Target, a bacterial cytoplasmic protein (residues unprefixed): MTTPDHIRAHRHSSNHREEILASAVCGCFYCISLFPPSKVKHWTDTWEDVGQTALCPECGIDAVIGSESGYPIRREFLEQMRSHWFG

Starting antibody Fv (heavy chain H:, light chain L:, each numbered sequentially): VH: EVQLVESGGGLVKPGGSLRLSCAASGFTFDEAPMHWVRQTPEKRLEWVATILGSGEVTYFPDSVKGRFTISRDNAKNSLYLQMNSLRAEDTAVYYCARNLVGDEYPGIGIMDVWGQGTTVTVSS VL: DIVMTQTPLSLSVTPGQPASISCKSSQRLLEYKGRIYLNWYLQKPGQSPQLLIYYASNRASGVPDRFSGSGSGTDFTLKISRVEAEDVGVYYCMQAQRITLTFGGGTKVEIK

Structure prediction before any mutation:
């Protein structure tokens, strides 16, 4: 009945520029890298010349969530997301 | 213009070691994941190694894991493949390849620039 | 590992005629945010591989519009609407959904 957190968190991986920039730490659920938002150099999903979705600074995939999402930015949680979203 | 140039190939005996280099120019090297891909004498392409932009994260297939290491020197725009315990089946042309990077190109494994290749022959 | 199987192994085509190359994966390739990480490469005689198609259907920069990619799930196709002499070479599909990255065995295209 209730959607697991590692599935629910995915909606915090797109169109989330403000959330990412407000986060203390970010994580990628493809390559399992952790990094501060200041390391994000590329953004996709551009609206009015401003990209809204963070790309991982290590692997380039739009699989980034920030701590401001309320989800744990830890290796175990990111690995659960990876397993579900990328197999 | 974007260029990748491999070097370091040669003839080596089974069990030996060889270090390949890839010199990169014309792009922001430290942003791009980099790959090594080899082409066997049978013309099959096999992915060999990937290293992410900072150099802290690497990936290998089981066939080379534990024998090969990949590294990069971002200050020198250089990529390396250290190959140890070489076997006859490692005989191939080795290419370095750049991962496409940009706002419109989320992903890993999109190899938009390849070098000319360097030949490694493992034979007794 | 996801095994990529290409057919045919080789293809001999009259200039100006269409060609179609099949690539099948051993398991479904998932669509992530509208993208399927299935790429096509062309290796012309004496050259290094070059990117042809990414995300299953997007042409790389400089690739003529006679090349088109399609497919989903386990079945992917590269089509050349009118084969030209410069299209000769070996075509490889590759999945990038999951690292380990894996290539198909290749399809050689020749002009007859």
């Amino acid at each position: 009945m209730t959607t697991p957190d590692h599935i629910r968190a995915h909606r915090h991986s797109s169109n989330h520029r403000e959330e990412i920039l407000a986060s203390a730490v970010c994580g990628c659920f493809y390559c399992i890298s952790l990094f501060p938002p200041s390391k994000v150099k590329h953004w996709t999903d551009t609206w009015e010349d401003v990209g809204q979705t963070a790309l991982c600074p290590e692997c380039g995939i739009d699989a980034v969530i920030g701590s401001e999402s309320g989800y744990p930015i830890r290796r175990e949680f990111l690995e659960q997301m990876r397993s579900h979203w990328f197999g | 213009e974007v260029q990748l140039v491999e070097s370091g190939g040669g003839l080596v005996k089974p069990g030996g070691s060889l270090r390949l280099s890839c010199a990169a120019s014309g792009f922001t090297f430290d942003e791009a994941p980099m790959h090594w891909v080899r082409q066997t004498p049978e013309k099959r392409l096999e992915w060999v190694a990937t290293i992410l932009g900072s150099g802290e994260v690497t990936y290998f297939p089981d066939s080379v894991k534990g024998r090969f290491t990949i590294s990069r020197d971002n200050a020198k725009n250089s990529l390396y493949l250290q190959m140890n315990s070489l076997r006859a089946e490692d005989t191939a042309v080795y290419y370095c390849a750049r991962n496409l990077v940009g706002d419109e190109y989320p992903g890993i494994g999109i190899m938009d620039v390849w070098g000319q290749g360097t030949t490694v022959t493992v034979s007794s | 590992d996801i095994v990529m199987t290409q057919t045919p192994l080789s293809l001999s085509v009259t200039p100006g005629q269409p060609a179609s190359i099949s690539c099948k994966s051993s398991q479904r390739l998932l669509e992530y945010k509208g993208r399927i990480y299935l790429n096509w490469y062309l290796q012309k005689p004496g050259q290094s591989p070059q990117l042809l198609i990414y995300y299953a259907s997007n042409r790389a920069s400089g690739v003529p519009d006679r090349f088109s990619g399609s497919g989903s799930g386990t079945d992917f196709t590269l089509k050349i609407s009118r084969v030209e002499a410069e299209d000769v070479g070996v075509y490889y599909c590759m999945q990038a959904q999951r690292i380990t990255l894996t290539f198909g065995g290749g399809t050689k295209v020749e002009i007859k």

All structures and changes in binding described here come from computation, not from measurement.

## Step 1: H:G102D, L:Y32V, L:K33S

When H:G102D, L:Y32V and L:K33S are applied to the starting design, binding should weaken greatly. In CDR-L1, L:Y32 originally lies against H10, F29, D62 and F86, while L:K33 hydrogen-bonds to S13 and S14 and forms a salt bridge with D62. H:G102 in CDR-H3 only grazes H42 and L55. The variant cannot be placed reliably, so its contacts are unknown. Losing both the aromatic ring and the positive charge near D62 is a plausible cause, although the new aspartate may contribute. The starting design remains the incumbent.

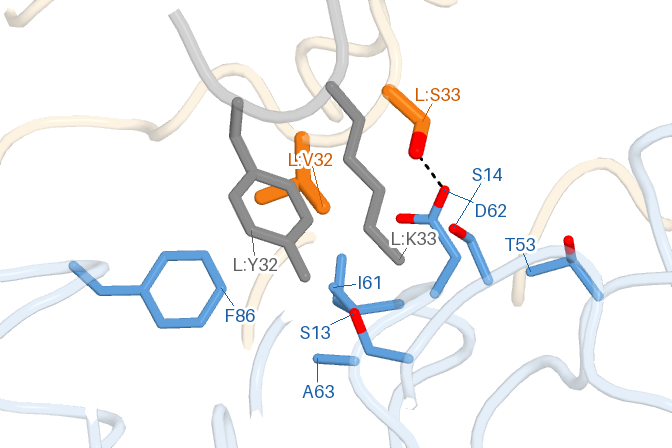
L:Y32V and L:K33S near S13, S14, D62 and F86, with old side chains gray, new ones orange and target residues blue. Throughout, dashed lines are the polar contacts of just the one model drawn; a bond that most other predictions lack is treated as absent in the text.

## Step 2: H:L52G, H:E56G

The CDR-H2 pair H:L52G and H:E56G strengthens predicted binding. H:L52 rests against C31, E58 and C59, whereas glycine hardly reaches E58. In exchange, H:G56 makes a backbone hydrogen bond to E58, where the glutamate had no stable contact. H:D30 gains a salt bridge with K41 and H:Y59 engages C31, although H:V101 leaves H42. Two glycines may let the loop settle around E58 while removing a nearby like charge, but their contributions cannot be separated. Both mutations are carried forward.

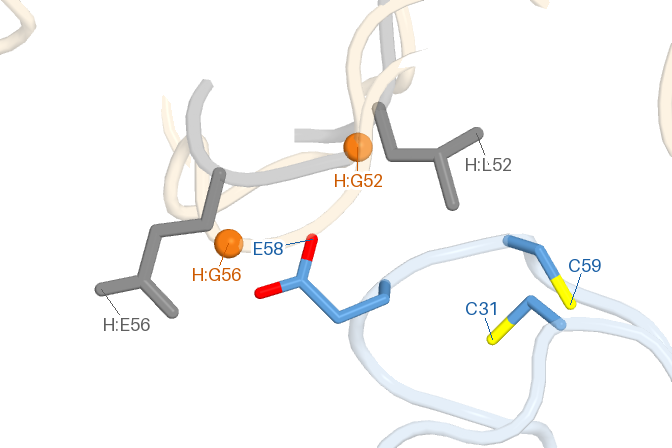
H:L52G and H:E56G beside C31, E58 and C59.

## Step 3: L:I99P

The likely effect of L:I99P is that binding gets neither stronger nor weaker. Proline in this CDR-L3 position sits against Y30, which the isoleucine only brushes. The heavy chain adds packing with S33, H42 and W43, but CDR-H3 loses hydrogen bonds to H42, W43 and T44. These changes may cancel, and the incumbent is retained.

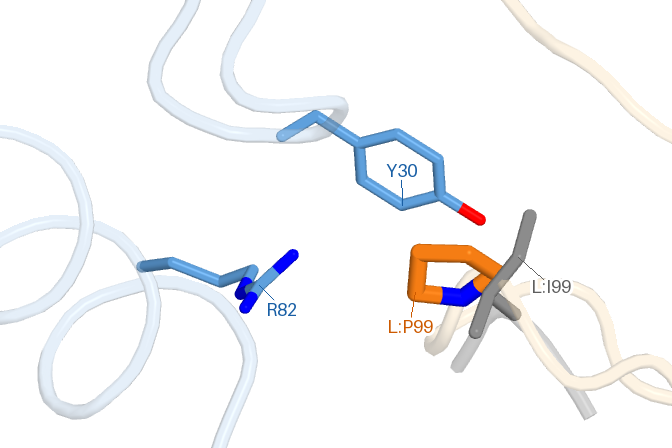
L:I99P with Y30 and R82.

## Step 4: H:E31H, H:G52R, L:Y32W

The variant carrying H:E31H, H:G52R and L:Y32W is predicted to perform far worse than the incumbent. Beforehand, H:E31 in CDR-H1 touches K41 and hydrogen-bonds to H42, H:G52 skims E58, and L:Y32 hydrogen-bonds to H10 and the D62 backbone. No dependable binding arrangement emerges for the variant, leaving the cause unresolved. Tryptophan may fit the tyrosine's site poorly, but either heavy-chain mutation could also be responsible. None is kept.

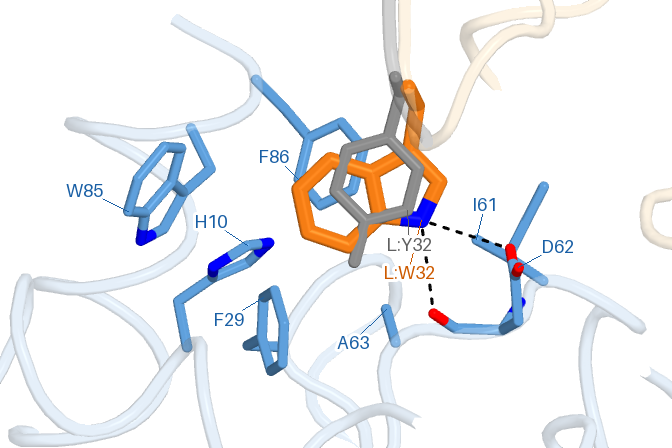
L:Y32W among H10, F29, D62, W85 and F86.

## Step 5: H:P33I

With H:P33I in place, binding should persist essentially unchanged. The CDR-H1 proline contacts C59, and isoleucine reaches E58 as well. Nearby, a backbone hydrogen bond from H:G53 shifts from E58 to P57. CDR-H3 adds packing with W43 and T44, but the H:D30 salt bridge and the H:Y59 hydrogen bond to C31 disappear. Extra packing appears to be paid for in polar contacts, and the proline stays.

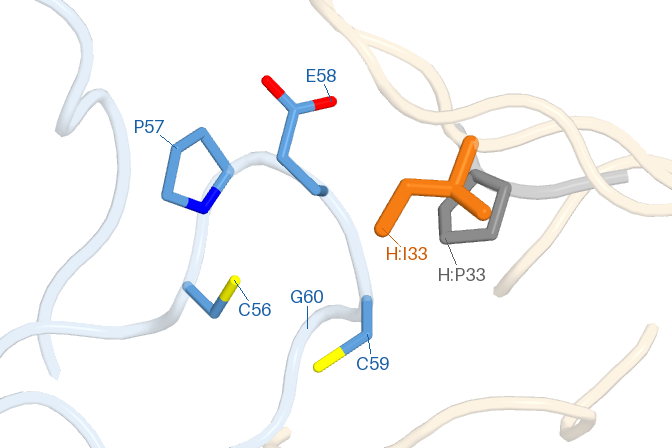
H:P33I beside P57, E58 and C59.

## Step 6: H:G52I, H:G56A, L:Y32T

Together, H:G52I, H:G56A and L:Y32T greatly weaken modelled binding. H:I52 gains contact with C31 and C59, but H:A56 loses the backbone bond to E58. L:T32 retains only a glancing contact with H10, giving up the tyrosine's hydrogen bonds and aromatic packing. The K41 salt bridge also passes from H:D30 to H:E31, which releases H42. Threonine is probably too short to replace the ring, though the CDR-H2 mutations may share the cost. The incumbent stands.

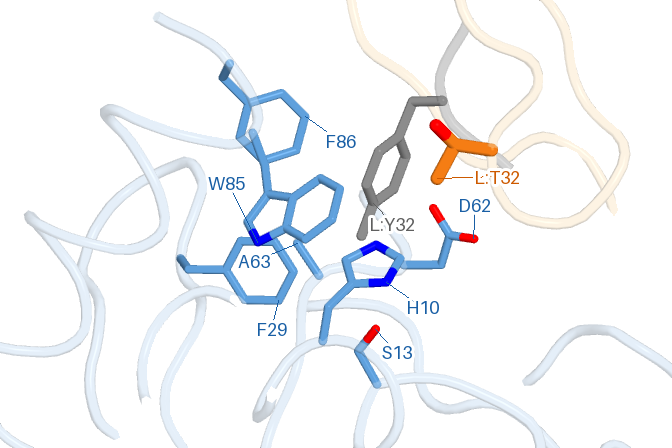
L:Y32T with H10, F29, D62 and F86.

## Step 7: H:P33V, H:G52R

The expected effect of H:P33V with H:G52R is weaker binding. Arginine reaches much farther than glycine, lying along E58 and C59 and hydrogen-bonding to the E58 backbone. Meanwhile, CDR-H1 disengages: H:V33 lacks the proline's contact with C59, and H:D30 and H:E31 lose their interactions with K41 and H42. New CDR-H3 contacts with T44 and L55 apparently do not compensate, and the pair is dropped.

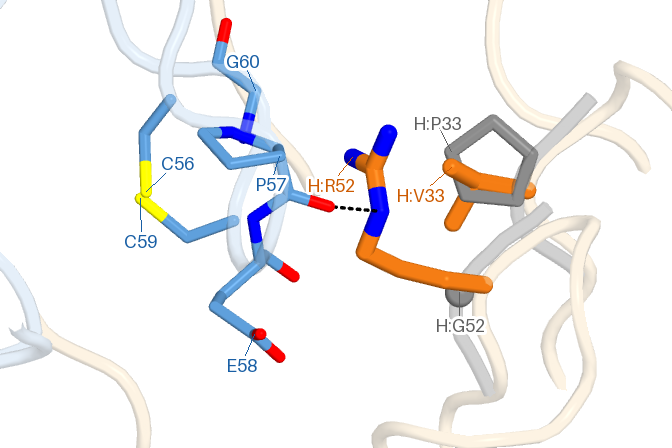
H:G52R and H:P33V near E58 and C59, with the old binder superimposed on the new pose.

## Step 8: H:I108P

Against the target, the H:I108P variant is computed to perform better than the incumbent. Proline keeps the isoleucine's contacts with Y30 and I61 and gives up C59. Elsewhere in CDR-H3, H:V101 returns to H42 and the H:D103 backbone bonds to T44 instead of H42, while H:E104 releases W43 and T44. H:V57 also gains contact with S33. Since the mutated residue itself touches less, the benefit may come from proline restricting the loop to a favorable shape. H:I108P joins the incumbent.

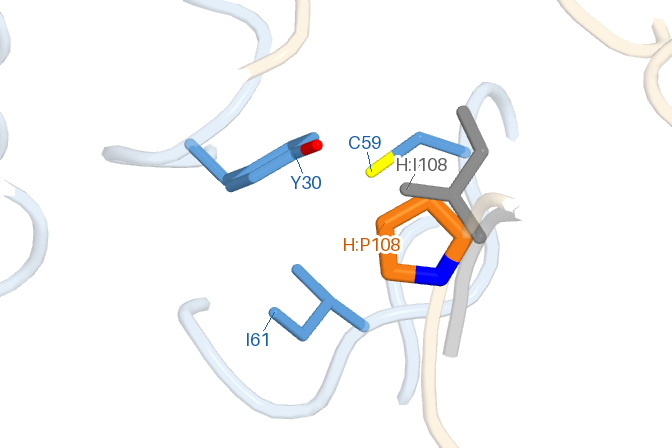
H:I108P with Y30, C59 and I61.

## Step 9: H:E31W, H:P33Y, H:P106K

When H:E31W, H:P33Y and H:P106K are introduced, binding should weaken. H:W31 leans on H42 but lacks the glutamate's hydrogen bond to it and its contact with K41. H:Y33 still touches C59, and H:K106 in CDR-H3 lies against T44 and L55 rather than D62. Despite some new contacts elsewhere, backbone bonds from H:G56 to E58 and from H:D103 to T44 are lost. The larger side chains may disturb the alignment of the loops, and none is adopted.

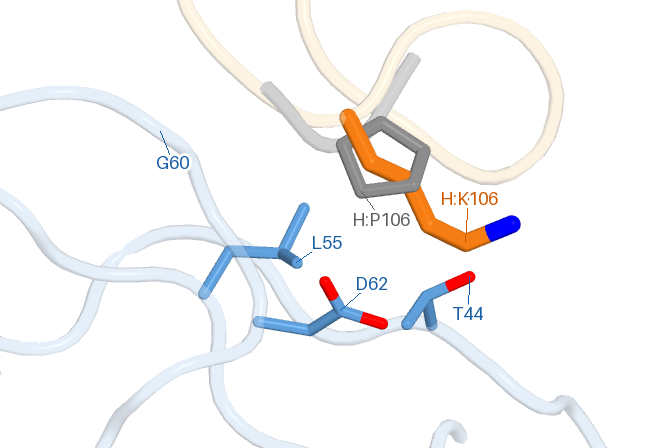
H:P106K with T44, L55, G60 and D62.

## Step 10: H:V57I

H:V57I leaves predicted binding about the same. Valine and isoleucine both contact C31, S33 and E58 from CDR-H2. Each is hydrophobic and beta-branched, and the extra carbon seems to be accommodated without finding a new partner. The incumbent keeps valine.

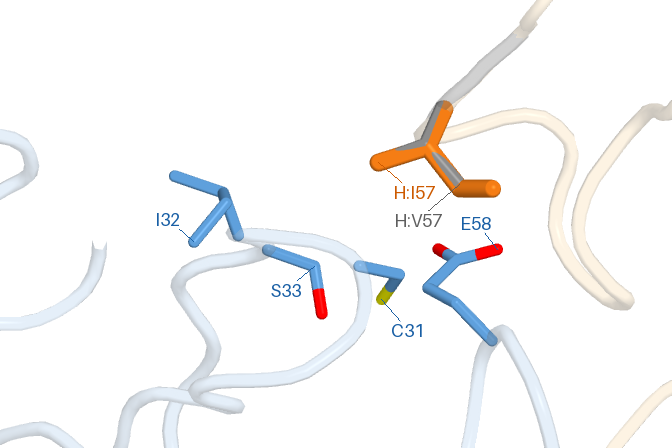
H:V57I beside C31, S33 and E58.

## Step 11: L:R98Q

The likely result of L:R98Q is no appreciable change in binding. Glutamine preserves both hydrogen bonds of the CDR-L3 arginine, one from its own backbone to Y30 and one to the backbone of G87, and adds packing against G87. A positive charge therefore appears unnecessary here. The mutation is not carried forward.

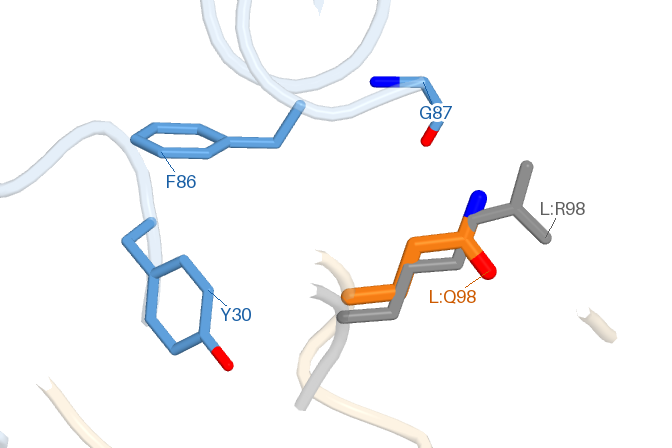
L:R98Q with Y30, F86 and G87.

## Step 12: H:G52F, H:G53K, H:P106N

The variant with H:G52F, H:G53K and H:P106N is predicted to perform on par with the incumbent. H:F52 covers C31, E58 and C59, and H:K53 preserves the glycine's backbone bonds to E58 while adding packing. H:N106 leaves D62 and only skirts G60 and I61. Also lost are the contacts of H:E31 with K41, H:P33 with C59 and H:G56 with E58. Gains may balance losses, so CDR-H2 can accept bulk in at least this combination. The incumbent is unchanged.

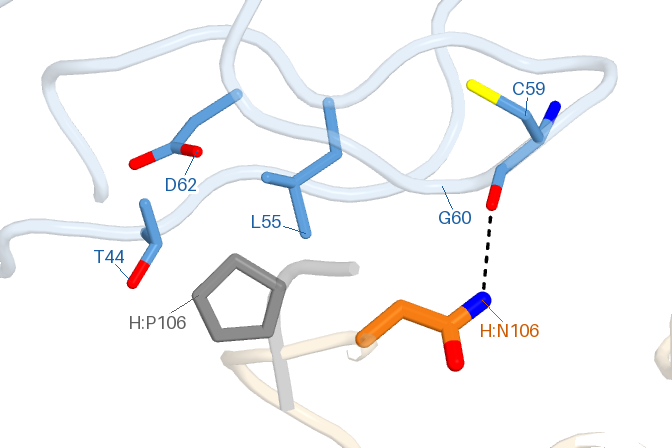
H:P106N near T44, L55, G60 and D62.

## Step 13: H:G52L, H:P108Q, L:Q97Y

Once H:G52L, H:P108Q and L:Q97Y are applied, binding should weaken sharply. The restored leucine again meets C31, E58 and C59, but H:G53 and H:G56 lose their backbone bonds to E58. H:Q108 touches C59 in place of the hydrophobic pair Y30 and I61. In CDR-L3, L:Y97 loses the glutamine's packing and hydrogen bond with F86, although L:R98 picks up a bond to that residue's backbone. With losses at three sites, no single mutation can be blamed, and all are discarded.

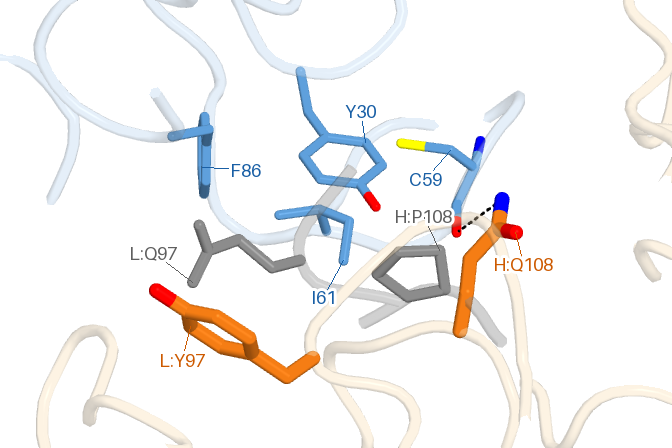
H:P108Q and L:Q97Y with Y30, C59, I61 and F86.

## Step 14: H:P106L, H:G107H, L:R98L

Combining H:P106L, H:G107H and L:R98L weakens computed binding. H:L106 keeps D62 and adds L55, but H:H107 loses the main-chain hydrogen bond that glycine makes with G60. L:L98 retains its backbone bond to Y30 and trades the G87 hydrogen bond for packing. H:V101 also leaves H42, and L:I99 loses its backbone bond to Y30. Close approach to G60 may require glycine, although this step does not isolate that effect. The incumbent is retained.

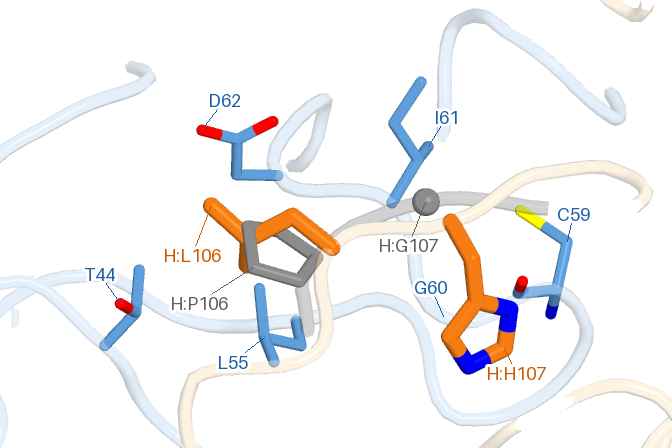
H:P106L and H:G107H beside L55, G60 and D62.

## Step 15: H:S54M, H:D103E, L:R98V

The expected effect of H:S54M, H:D103E and L:R98V is that binding gets stronger. H:M54 gives up the serine's side-chain hydrogen bond to E58, keeps the backbone bond and spreads over K39, P57 and E58. Its neighbor H:G55 adds another backbone bond to E58. H:E103 holds T44 and reaches T46 while releasing H42 and W43, and H:V101 also leaves H42. L:V98 keeps only the backbone bond to Y30.

Methionine packing and the longer reach of glutamate are both plausible sources of the gain, but neither is tested alone. All three mutations enter the incumbent.

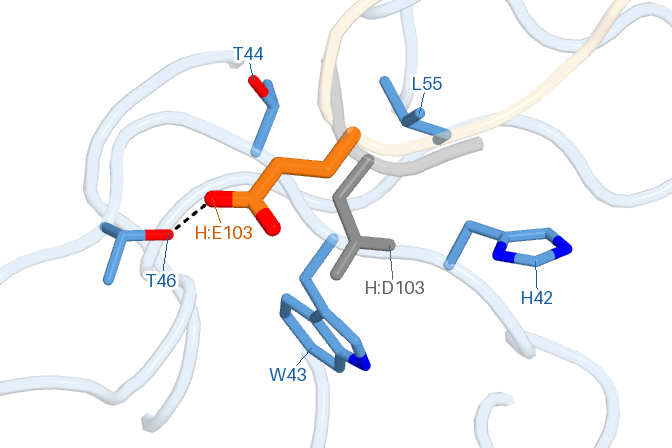
H:D103E with H42, W43, T44 and T46.

## Step 16: H:G52K

Against the target, the H:G52K variant is predicted to perform far worse than the incumbent. Lysine lies against E58 and C59, where glycine makes almost no contact, yet forms no salt bridge with E58. H:D30 and H:E31 lose K41 and H:P33 loses C59, while L:L30 gains contact with F86. The pattern resembles that of arginine in step 7. Because phenylalanine is tolerated in step 12, size alone is an unlikely explanation, and a long cationic side chain here may particularly unsettle CDR-H1. Glycine stays.

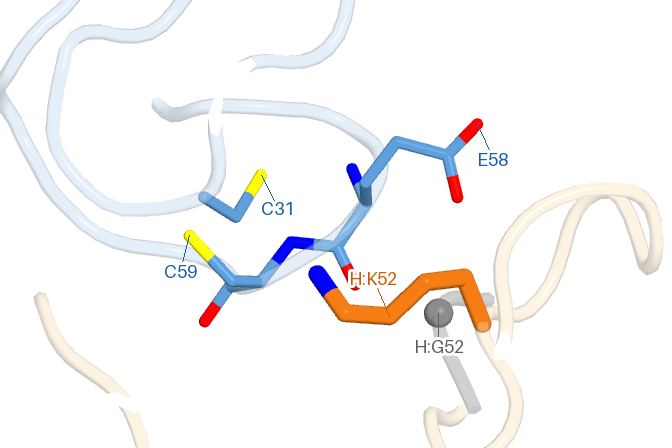
H:G52K beside C31, E58 and C59.

## Step 17: H:Y59E

When H:Y59E is applied, binding should remain about the same. The CDR-H2 tyrosine rests on C31 and hydrogen-bonds to its backbone, whereas glutamate makes no lasting contact. The contacts do not explain why this loss is tolerated. The incumbent keeps tyrosine.

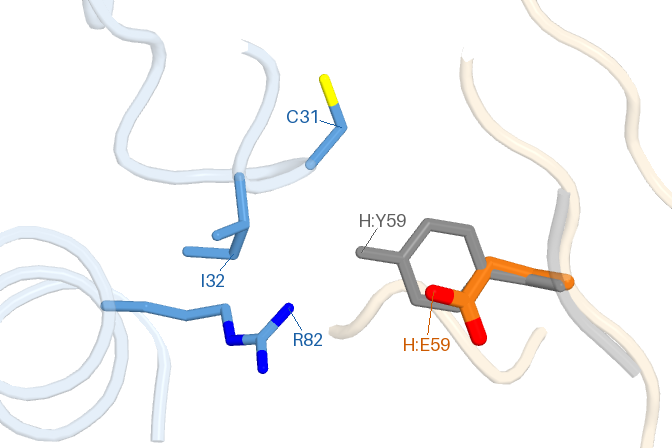
H:Y59E with C31, I32 and R82.

## Step 18: H:G52A, H:G53Y, L:R35K

The combination of H:G52A, H:G53Y and L:R35K greatly weakens predicted binding. H:A52 makes fuller contact with E58, but H:Y53 lies against K41 and P57 without the glycine's backbone bonds to E58. H:M54 loses its own bond to E58 and its contact with P57, and the H:D30 salt bridge breaks. In CDR-L1, L:K35 fails to reproduce the arginine's salt bridge with D62 despite having the same charge. Added packing at L55 and W85 apparently cannot offset these losses, and the mutations are rejected.

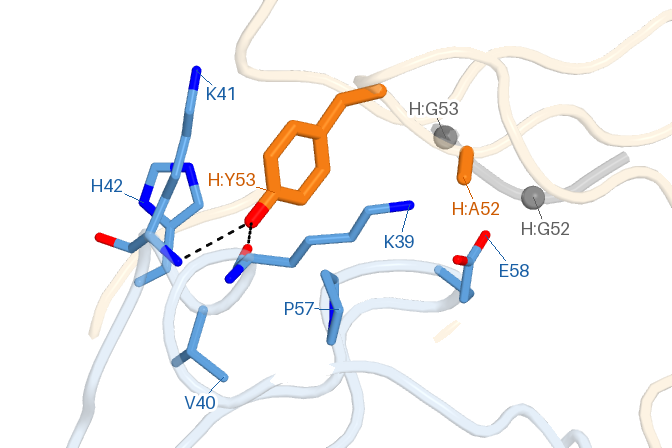
H:G53Y and H:G52A near K41, P57 and E58.

## Resulting design and target preferences

The best design overall is the incumbent from step 15, which is predicted to bind far better than the start. It carries H:L52G, H:S54M, H:E56G, H:D103E, H:I108P and L:R98V.

Final sequence: VH: EVQLVESGGGLVKPGGSLRLSCAASGFTFDEAPMHWVRQTPEKRLEWVATIGGMGGVTYFPDSVKGRFTISRDNAKNSLYLQMNSLRAEDTAVYYCARNLVGEEYPGPGIMDVWGQGTTVTVSS VL: DIVMTQTPLSLSVTPGQPASISCKSSQRLLEYKGRIYLNWYLQKPGQSPQLLIYYASNRASGVPDRFSGSGSGTDFTLKISRVEAEDVGVYYCMQAQVITLTFGGGTKVEIK

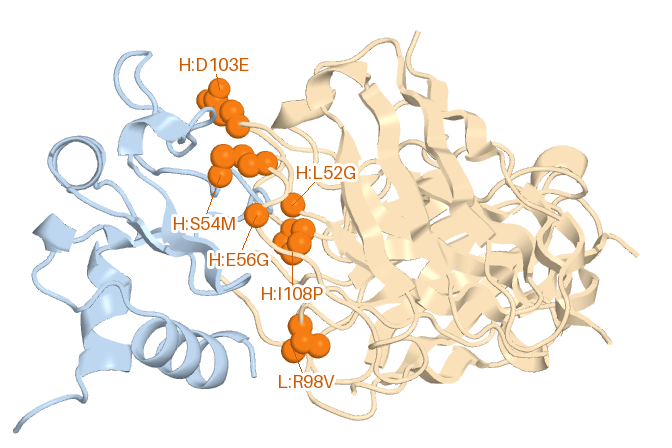
The whole final complex, with the target pale blue, the binder pale orange and side chains that differ from the start as orange spheres.

The predictions favor a CDR-H2 that surrounds E58 with backbone hydrogen bonds from H:G53 through H:G56, with H:M54 adding nonpolar contact at K39 and P57. Alongside it, the acidic H:D30 and H:E31 engage K41 and H42. In CDR-H3, they favor H:P108 against Y30 and I61, the only gain traced to a single mutation, accompanied by H:G107 at G60 and H:E103 at T44 and T46. On the light chain, they favor keeping the aromatic L:Y32 among H10, F29 and F86, and the basic L:K33 and L:R35 around D62, although that evidence comes from combined mutations.

There is some latitude at H:P33, H:V57, H:Y59, L:V98 and L:I99, positions where single substitutions change predicted binding little. The predictions disfavor a long cationic residue in place of H:G52, every tested combination that replaces L:Y32, and added bulk that comes at the cost of several hydrogen bonds or salt bridges.